# Reading a minibinder's interface with a KIB1-4 beta-propeller protein

A loop tyrosine, offering both a ring to lean on and a hydroxyl for hydrogen bonds, marks the binding site on our target, a KIB1-4 beta-propeller domain-containing protein from commelinid plants. The site is mostly loops, and facing it is a helical minibinder of 67 residues.

Target sequence: MMESRNWADLPHLALFSVLLSLPSLPDLFSFAGVCRAWRSFLRSAAPEIYLSSRPPLLLVPPYSQPRRLLFQLCPHTTASDFRLHALDHPSTSFKSLLPDETLATPCLGYSHGHLLLLRHHREVLLADVLTGAEIHPPTLPPDRYTYYYAALTAPPSSPDCRILIFYSRYALLCCRLGDPYPGWTKLRLQPFVSYIARVLIFKGRIFAVDQGAKLLALDFDPDFRVEMLKVGGLRLPPAKDGWEFRPQLVECGGELLLVLMRTTRIDVHRLDFGRMVWVEVENLGDFSLFIDCGGKCPVSCANPSSWGGRSNCIYLAGPDCACWKQYSLDGKTLRGYSLDGNMIHSGSLTHLIDTRPLPHWPSPIWVYPGLFFGP

Starting binder: GIAKAQKKFDDAIEALKADPDDDSNRLDSNEAFQELAQALADGVPDFQEAYRQIQEANKILYHVFFR

This is the structural model for those sequences.
């Protein structure tokens, strides 16, 4: 006679071991379906399990109607919906429940599991990349701006969450979602700031980098303040017509990294906070970075070999929706892969980082679903 | 056509270079790029060539728009 067992009674260490063995999001959803105790544990444990040691998913836009995708000329797929691809299981993908209209809706950014979309020039929309669940901030002011980047300062469920929308080099719009009557406030940046390339929350602080690789700190309490941090040790080419690089910020192994994506190479620096200098990083060690061509969600992943990935690499998404690329810092070599994981290109870095990700141009990005960004 | 959209784009880029922070110049250049990209997608028969030309126009806009 078998002893009666209740799965809800498993110790947390046993549940943690089960989560570590799960290879994919479908398995994760099956785990969450066992009982309330397992769902509650998953919500508390998923950030540690997935954000720190598993690769992000590749969110790939559909290509079934090329004329409706103004700038998407990829004949390799007829997929009719957004799909999520797992690098550690390349033969599997599954449907994102993002609404059909997302395909033609400009994307200003991605943050905390959500796309930041701009519908009809003024309607901001946060859409969960897995479930398609929508959050509707207030309509933007009627001013006619070209909004070029947006980010969240916290998960949307957090009372401290702010939406930042950038439209010029001198100003941004800010909305605090948790307010009883949320609205948009214009906030001024300091003089001599270029266009913002990236916002990153690092160890509880809000950092931004502009197109000139100048580092800023943003503070909202008690009042909005911008501090330009004087950081040395970075050699940039002389100013010419146009920039040949795109700065990105990413957290990796407790360090703040600056990634400079040039036409022929990618340079990585870490911030030495004690000296306030950028220090060249020649080797990422047992980490790899994940970066999209638009700079929407740079993330890091520890111990890539645990899921069959390569350490000391930068995984690049876009603008091509039929592939992803791997840039090795060891030999500064680029490899291209199809969505099913087959190598289709090997060589040196060329033009892929010149591509400007206009908000209305859908391209693949690396994502973690909103489930992983609690509270 | 392509020739008309290309001229509109070239003119918008020159205006943007003259005053990169002007909201009208930024809106106009973005619109002109979208029109050119659509004209190339519709009018260039070879997919890879159309994609290459759109990417080149995008590179030009990017280096001025975010300068």
């Amino acid at each position: 006679m078998m002893e009666s067992r209740n799965w809800a009674d498993l110790p947390h260490l046993a549940l943690f071991s089960v989560l570590l063995s799960l290879p994919s999001l479908p398995d994760l959803f099956s785990f969450a379906g066992v009982c309330r105790a397992w769902r509650s544990f998953l919500r508390s444990a998923a950030p540690e399990i997935y954000l720190s040691s598993r690769p992000p998913l590749l969110l790939v836009p559909p290509y079934s109607q090329p004329r409706r995708l103004l700038f998407q000329l990829c004949p390799h797929t007829t997929a009719s919906d957004f799909r999520l691809h797992a690098l550690d299981h390349p033969s599997t993908s599954f449907k994102s429940l993002l609404p059909d209209e997302t395909l033609a809706t400009p994307c200003l950014g991605y943050s905390h599991g959500h796309l930041l979309l701009l519908r009809h020039h003024r309607e901001v929309l946060l859409a969960d990349v897995l479930t398609g669940a929508e959050i509707h901030p207030p309509t933007l002011p009627p001013d006619r701006y070209t909004y070029y980047y947006a980010a969240l300062t916290a998960p949307p469920s957090s009372p401290d969450c702010r939406i930042l929308i950038f439209y010029s080099r001198y100003a941004l719009l800010c909305c605090r979602l948790g307010d009883p009557y949320p609205g948009w406030t214009k906030l001024r940046l300091q003089p001599f700031v270029s266009y913002i390339a990236r916002v990153l929350i690092f160890k509880g602080r809000i950092f931004a980098v502009d197109q000139g690789a100048k580092l800023l700190a943003l503070d909202f309490d008690p009042d909005f303040r911008v501090e330009m941090l004087k950081v040395g040790g970075l050699r940039l080419p002389p100013a010419k017509d146009g920039w040949e690089f795109r700065p990105q910020l990413v957290e990796c192994g407790g360090e703040l990294l600056l990634v400079l994506m040039r036409t022929t190479r990618i340079d990585v620096h870490r911030l030495d906070f004690g000296r306030m200098v950028w220090v060249e990083v020649e080797n990422l060690g047992d980490f790899s970075l994940f970066i999209d061509c638009g700079g929407k969600c740079p993330v890091s992943c520890a111990n890539p070999s645990s899921w069959g990935g390569r350490s000391n690499c930068i995984y690049l998404a876009g603008p091509d929706c039929a592939c992803w690329k791997q840039y090795s810092l060891d030999g500064k070599t680029l490899r291209g892969y199809s969505l099913d994981g087959n190598m289709i290109h090997s060589g040196s870095l060329t033009h892929l980082i010149d591509t400007r990700p206009l908000p209305h141009w859908p391209s693949p990005i690396w994502v973690y679903p909103g489930l992983f960004f609690g509270p | 056509g392509i020739a008309k959209a290309q001229k509109k784009f070239d003119d918008a880029i020159e205006a943007l270079k003259a005053d990169p922070d002007d909201d009208s110049n930024r809106l106009d250049s973005n619109e002109a790029f979208q029109e050119l990209a659509q004209a190339l997608a519709d009018g260039v028969p070879d997919f890879q060539e159309a994609y290459r030309q759109i990417q080149e126009a995008n590179k030009i806009l990017y280096h001025v728009f975010f300068r």

All structures here are models, and every effect on binding is estimated from them without an experimental test. Each step mutates the working design, the best binder so far.

## Step 1: Phe33 to His, Gln55 to Ile

The binder's Phe33, in helix 2, rests on target Leu358, while its Gln55, in helix 3, touches and hydrogen-bonds to target Thr355. What happens when they become histidine and isoleucine?

Prediction: The pair is strongly disfavored by the calculation and is dropped. The variant has no reliable modeled placement. A polar ring may suit Leu358 poorly, and isoleucine cannot make the side-chain hydrogen bond, but the two effects cannot be separated.

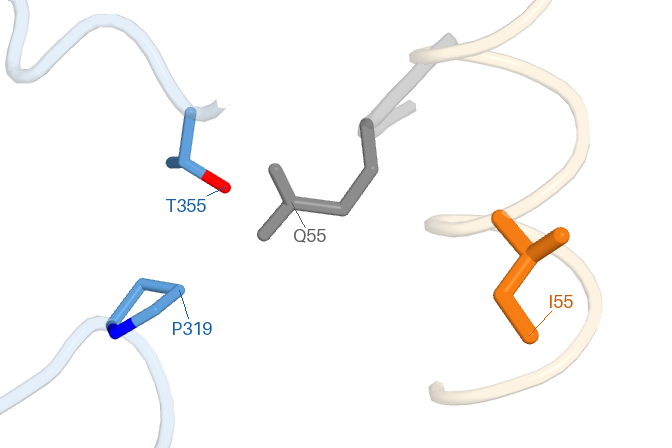
Gln55 to Ile is overlaid on the earlier design's pose near target Pro319 and Thr355, with the old side chain gray, the new one orange and the target blue. Only one of the repeated predictions is pictured each time, with dashes for its possible hydrogen bonds; some don't hold up in repeat predictions, and the text doesn't count them.

## Step 2: Arg26 to Tyr

Arg26, in the binder's helix 2, lies against that loop tyrosine, target Tyr195, and hydrogen-bonds to it. How does a tyrosine fare in the arginine's place?

Prediction: Predicted affinity is far lower, so Arg26 stays. The model offers no trustworthy arrangement to inspect. Arginine's long, flexible chain and flat, charged tip probably let it pack and donate a hydrogen bond in a way the ring cannot copy.

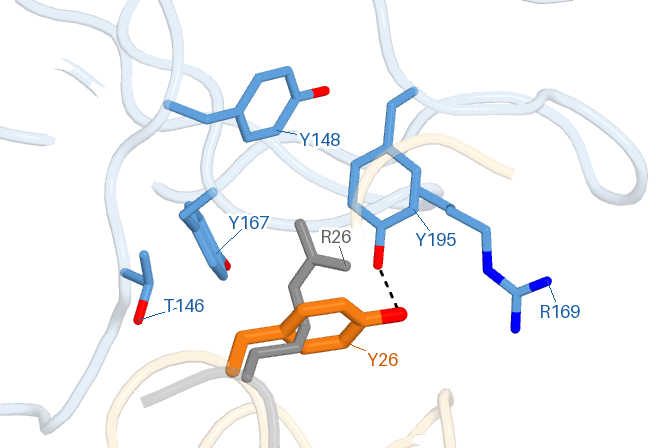
Arg26 to Tyr is shown among target Thr146, Tyr148, Tyr167, Arg169 and Tyr195.

## Step 3: Asp23 to Ser, Ala41 to Thr

Also in helix 2, binder Asp23 contacts target Tyr145, whereas Ala41 has no consistent partner. What do serine and threonine do here?

Prediction: Together they are expected to hurt, and neither is kept. The new contacts are uncertain. Aspartate's charge may suit the nearby target Arg144 or steady the start of its own helix, though threonine, a poorer helix former than alanine, could also contribute.

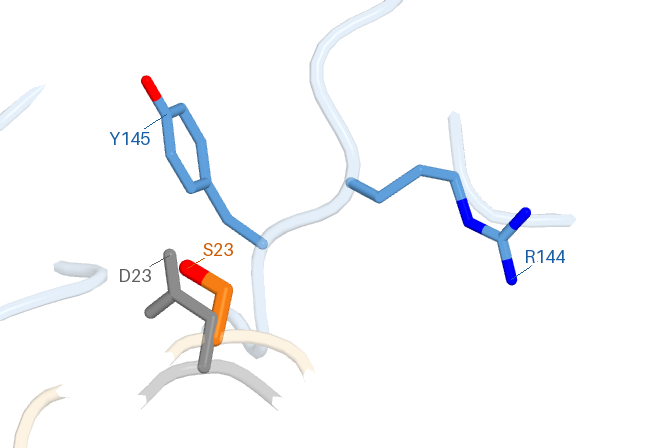
Asp23 to Ser appears beside target Arg144 and Tyr145.

## Step 4: Phe65 to Tyr, Arg67 to Tyr

Late in helix 3, binder Phe65 sits against target Thr146, and the terminal Arg67 grazes target Ser194, Tyr195 and Trp243. What if both become tyrosine?

Prediction: Predicted binding is reduced, and the working design stands. No dependable complex emerges. Burying a new hydroxyl or removing the terminal arginine's charge might each carry a cost.

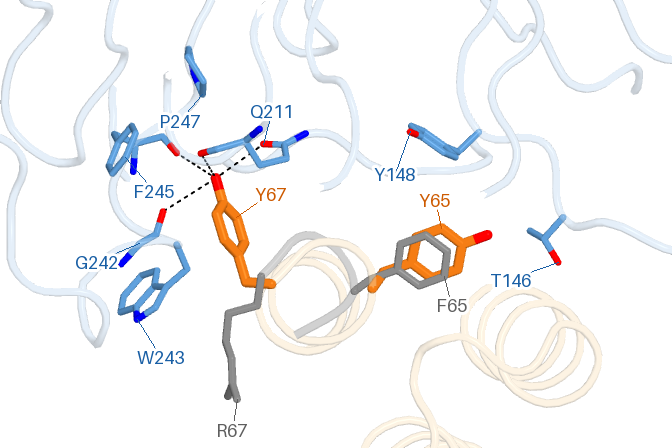
Phe65 to Tyr and Arg67 to Tyr are drawn with target residues including Thr146, Tyr148, Gln211 and Trp243.

## Step 5: Asp23 to Ala, Lys59 to Glu

Binder Asp23 leans on target Tyr145, and Lys59, in helix 3, just reaches target Asp354. What follows from trimming the first to alanine and reversing the second's charge with glutamate?

Prediction: This variant is expected to be a much weaker binder and is set aside. Its position on the target is unresolved. Aspartate is again missing from position 23, and Glu59 may also repel Asp354.

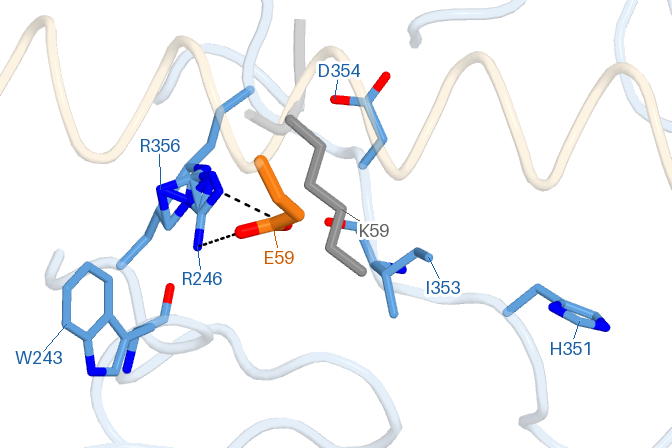
Lys59 to Glu is shown near target Trp243, Arg246, Asp354 and Arg356.

## Step 6: Asp21 to Phe, Arg26 to Asn

From a binder loop, Asp21 forms a salt bridge with target Arg169 and, like Arg26, hydrogen-bonds to target Tyr195. How does the site respond to phenylalanine at 21 and asparagine at 26?

Prediction: Predicted affinity is much lower, and both mutations are discarded. The model cannot place the binder with confidence. Phenylalanine cannot form the salt bridge, and asparagine is probably too short to stand in for arginine.

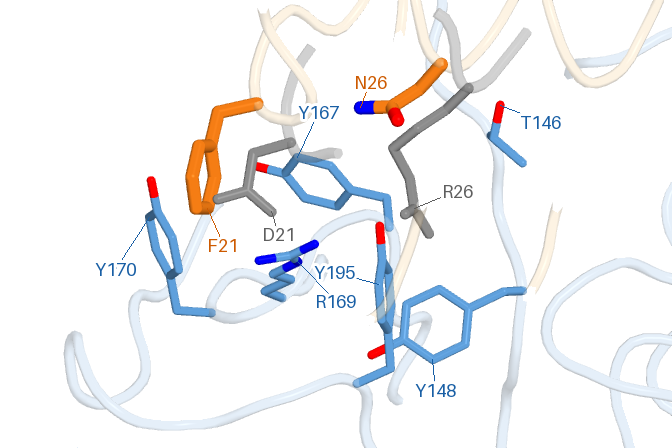
Asp21 to Phe and Arg26 to Asn appear with target Tyr167, Arg169, Tyr170 and Tyr195.

## Step 7: Gln34 to Lys, Gln38 to Phe

In helix 2, binder Gln34 touches and hydrogen-bonds to target His360, while Gln38 makes no lasting contact. What comes of lysine at 34 and phenylalanine at 38?

Prediction: Predicted binding is essentially unchanged, so the glutamines remain. Lys34 has no steady partner, but Phe38 meets target Phe71. Elsewhere, binder Phe47 gains contact with target Pro66, and binder His63 loses its hydrogen bond to the backbone of target Trp243. The gains plausibly offset the losses.

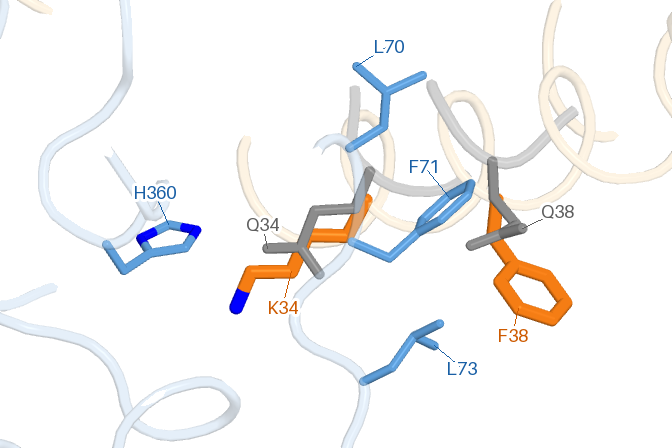
Gln34 to Lys and Gln38 to Phe are shown with target Leu70, Phe71, Leu73 and His360.

## Step 8: Asp23 to Pro, Phe65 to Met

Binder Asp23 and Phe65 touch neighboring target residues, Tyr145 and Thr146. What is the effect of a rigid proline at 23 and a flexible methionine at 65?

Prediction: The combination is disfavored by the calculation and left behind. Without a reliable bound structure, the cause is open: it could be the lost charge, the lost ring or both.

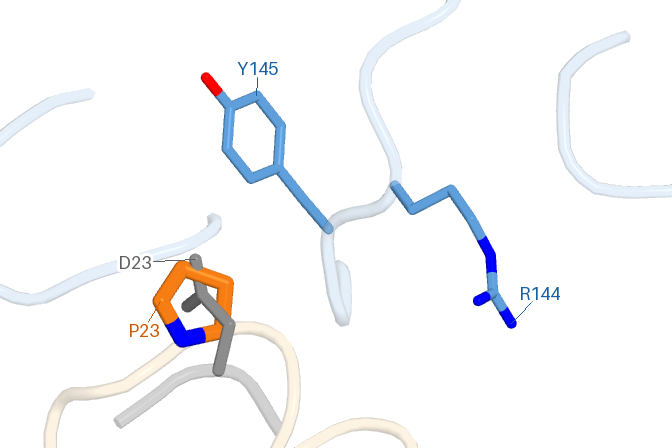
Asp23 to Pro is drawn next to target Arg144 and Tyr145.

## Step 9: Phe47 to Pro, His63 to Asn

Early in helix 3, binder Phe47 has no stable target contact. Farther along, His63 rests on target Gly242 and hydrogen-bonds to the backbone of Trp243. What do proline at 47 and asparagine at 63 bring?

Prediction: Predicted binding is improved, and both mutations enter the working design. Pro47 only brushes target Leu73, Asn63 only brushes Trp243, and binder Asn58 loses its hydrogen bond to the backbone of target Arg356. These contacts do not explain the gain. Proline may suit the beginning of a helix, but its contribution is not isolated.

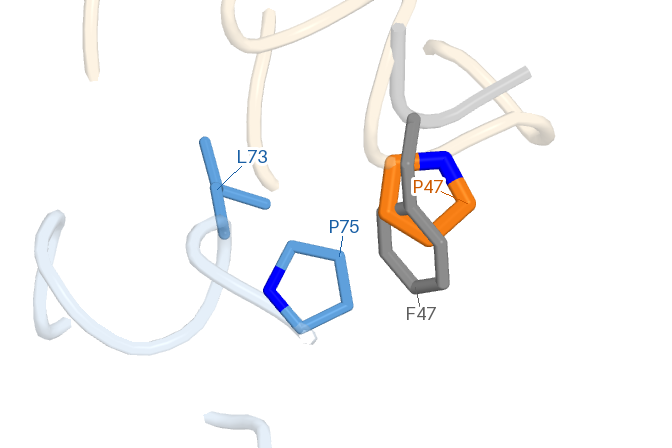
Phe47 to Pro appears near target Leu73 and Pro75.

## Step 10: Arg26 to Gln, Gln38 to His

Binder Arg26 still lies against target Tyr195 and hydrogen-bonds to it, while Gln38 now skims target Arg67 and Arg68. How do glutamine at 26 and histidine at 38 compare?

Prediction: They are expected to hurt greatly and are not adopted. No convincing binding geometry is found. Glutamine can donate hydrogen bonds but lacks arginine's reach and charge, and step 2 makes position 26 the likelier cause.

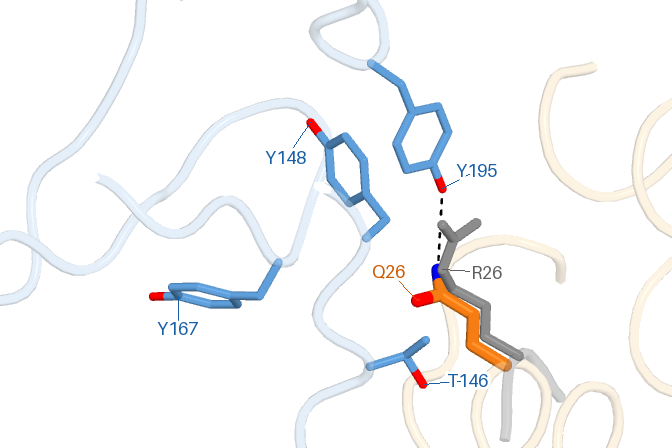
Arg26 to Gln is shown among target Thr146, Tyr148, Tyr167 and Tyr195.

## Step 11: Leu61 to Trp

Binder Leu61, in helix 3, touches target Leu358 in the starting model but has no steady partner in the working design. What does a bulky tryptophan do there?

Prediction: Predicted affinity is higher, and Trp61 is carried forward. Its ring settles on target Pro359, while binder Asn30 and Ala37 gain contacts with target Thr146 and Trp361, respectively. This single mutation earns the credit, probably because the broad indole spans a gap and aromatic faces pair well with proline rings.

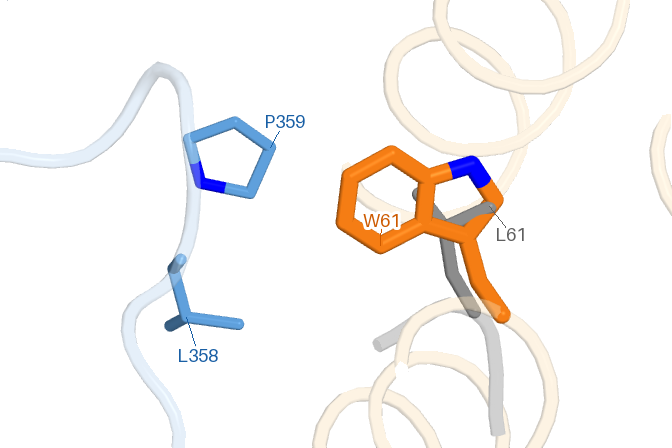
Leu61 to Trp is drawn beside target Leu358 and Pro359.

## Step 12: Phe33 to Leu, Tyr51 to Lys

Binder Phe33 now presses on target Pro359, and Tyr51, in helix 3, lies against target Leu70 and Leu73. What happens with leucine at 33 and lysine at 51?

Prediction: The variant is expected to be a stronger binder and becomes the working design. Leu33 contacts both Leu358 and Pro359, while Lys51 only grazes target Leu69, Leu73 and Thr355. Leucine may fit better alongside Trp61 while staying nonpolar, unlike the histidine of step 1, though either mutation could supply the gain.

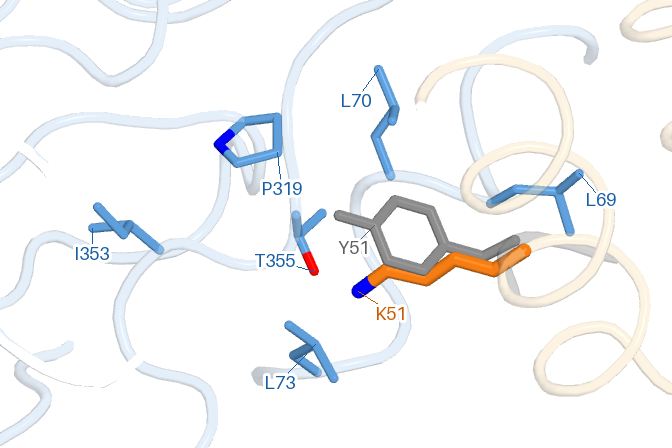
Tyr51 to Lys appears with target residues including Leu69, Leu70, Leu73 and Thr355.

## Step 13: Arg26 to Met, Arg67 to Ile

Binder Arg26 keeps its contacts with target Tyr195 and now has a backbone hydrogen bond with target Thr146. The binder's Arg67 touches Tyr195 only lightly. What results from methionine at 26 and isoleucine at 67?

Prediction: Predicted binding is sharply reduced, so both arginines stay. The modeled complex is too uncertain to read. Methionine is long but uncharged and cannot donate the side-chain hydrogen bond, suggesting that packing alone is insufficient at 26. Ile67 may add to the loss.

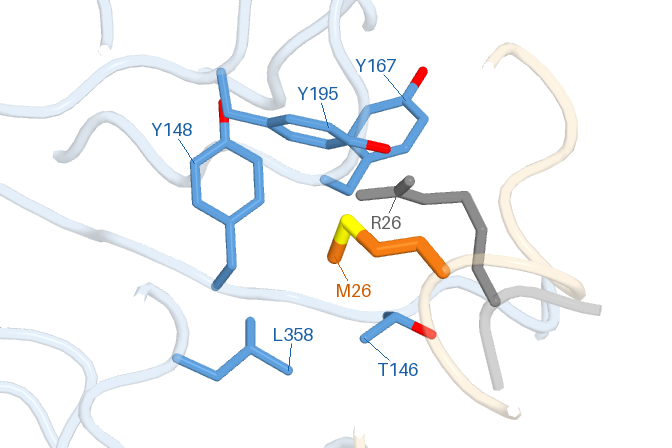
Arg26 to Met is shown with target Thr146, Tyr148, Tyr167, Tyr195 and Leu358.

## Step 14: Asn30 to Tyr, Gln55 to Met

Binder Asn30, in helix 2, contacts target Thr146. Gln55 rests on target Thr355 and hydrogen-bonds to the backbone of Arg356. Where do tyrosine at 30 and methionine at 55 leave the design?

Prediction: Predicted affinity is about the same, and the working design is retained. Tyr30 reaches target Thr146, Pro359 and His360, and Met55 shifts to target Phe71. The hydrogen bond from position 55 disappears, as does one from binder Asn63 to the backbone of target Gly242, so added packing may simply balance lost polar contacts.

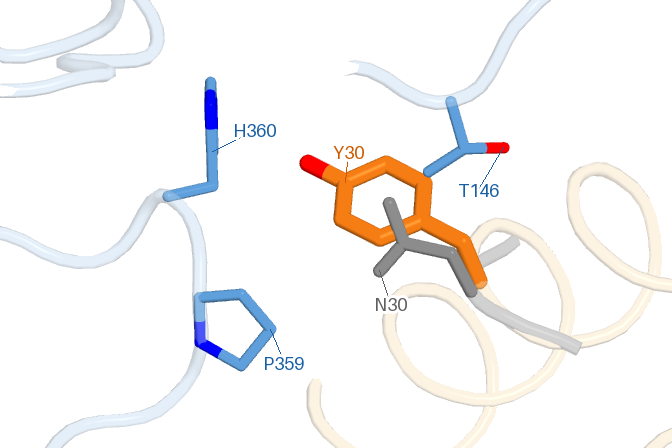
Asn30 to Tyr is drawn near target Thr146, Pro359 and His360.

## What this target wants

The best design is that of step 12, combining Phe33 to Leu, Phe47 to Pro, Tyr51 to Lys, Leu61 to Trp and His63 to Asn. Its predicted affinity is far higher than the starting binder's, and its interface is modeled with confidence.

Final binder: GIAKAQKKFDDAIEALKADPDDDSNRLDSNEALQELAQALADGVPDPQEAKRQIQEANKIWYNVFFR

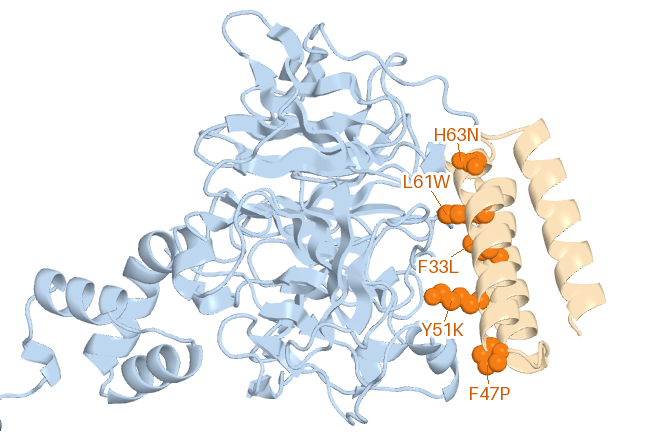
The final complex shows the target in pale blue and the binder in pale orange, with side chains that differ from the start as orange spheres.

The predictions favor arginine at binder position 26, facing target Tyr195, since every variant replacing it fares far worse. They also favor keeping Asp21 and Asp23, beside target Tyr170 and Tyr145, although that evidence comes only from paired mutations.

At target Leu358 and Pro359, the predictions favor nonpolar packing, most clearly from tryptophan at 61, with leucine at 33 alongside. Leu33 is supported only together with Lys51, and Pro47 only with Asn63, which in the final model hydrogen-bonds to target Asp241 and the adjoining backbone. Binder Asn58 bonds to the backbone of target Arg356 and Pro357, while the binder's aromatic Tyr62, Phe65 and Phe66 cover target Trp243, Thr146 and Tyr148, respectively. Of those four positions, only 65 is varied.

The calculations argue against replacing Arg26 and, less directly, against histidine at 33, glutamate at 59 or giving up Phe65. Extra packing that comes with lost hydrogen bonds at Gln34 or Gln55 brings no predicted advantage.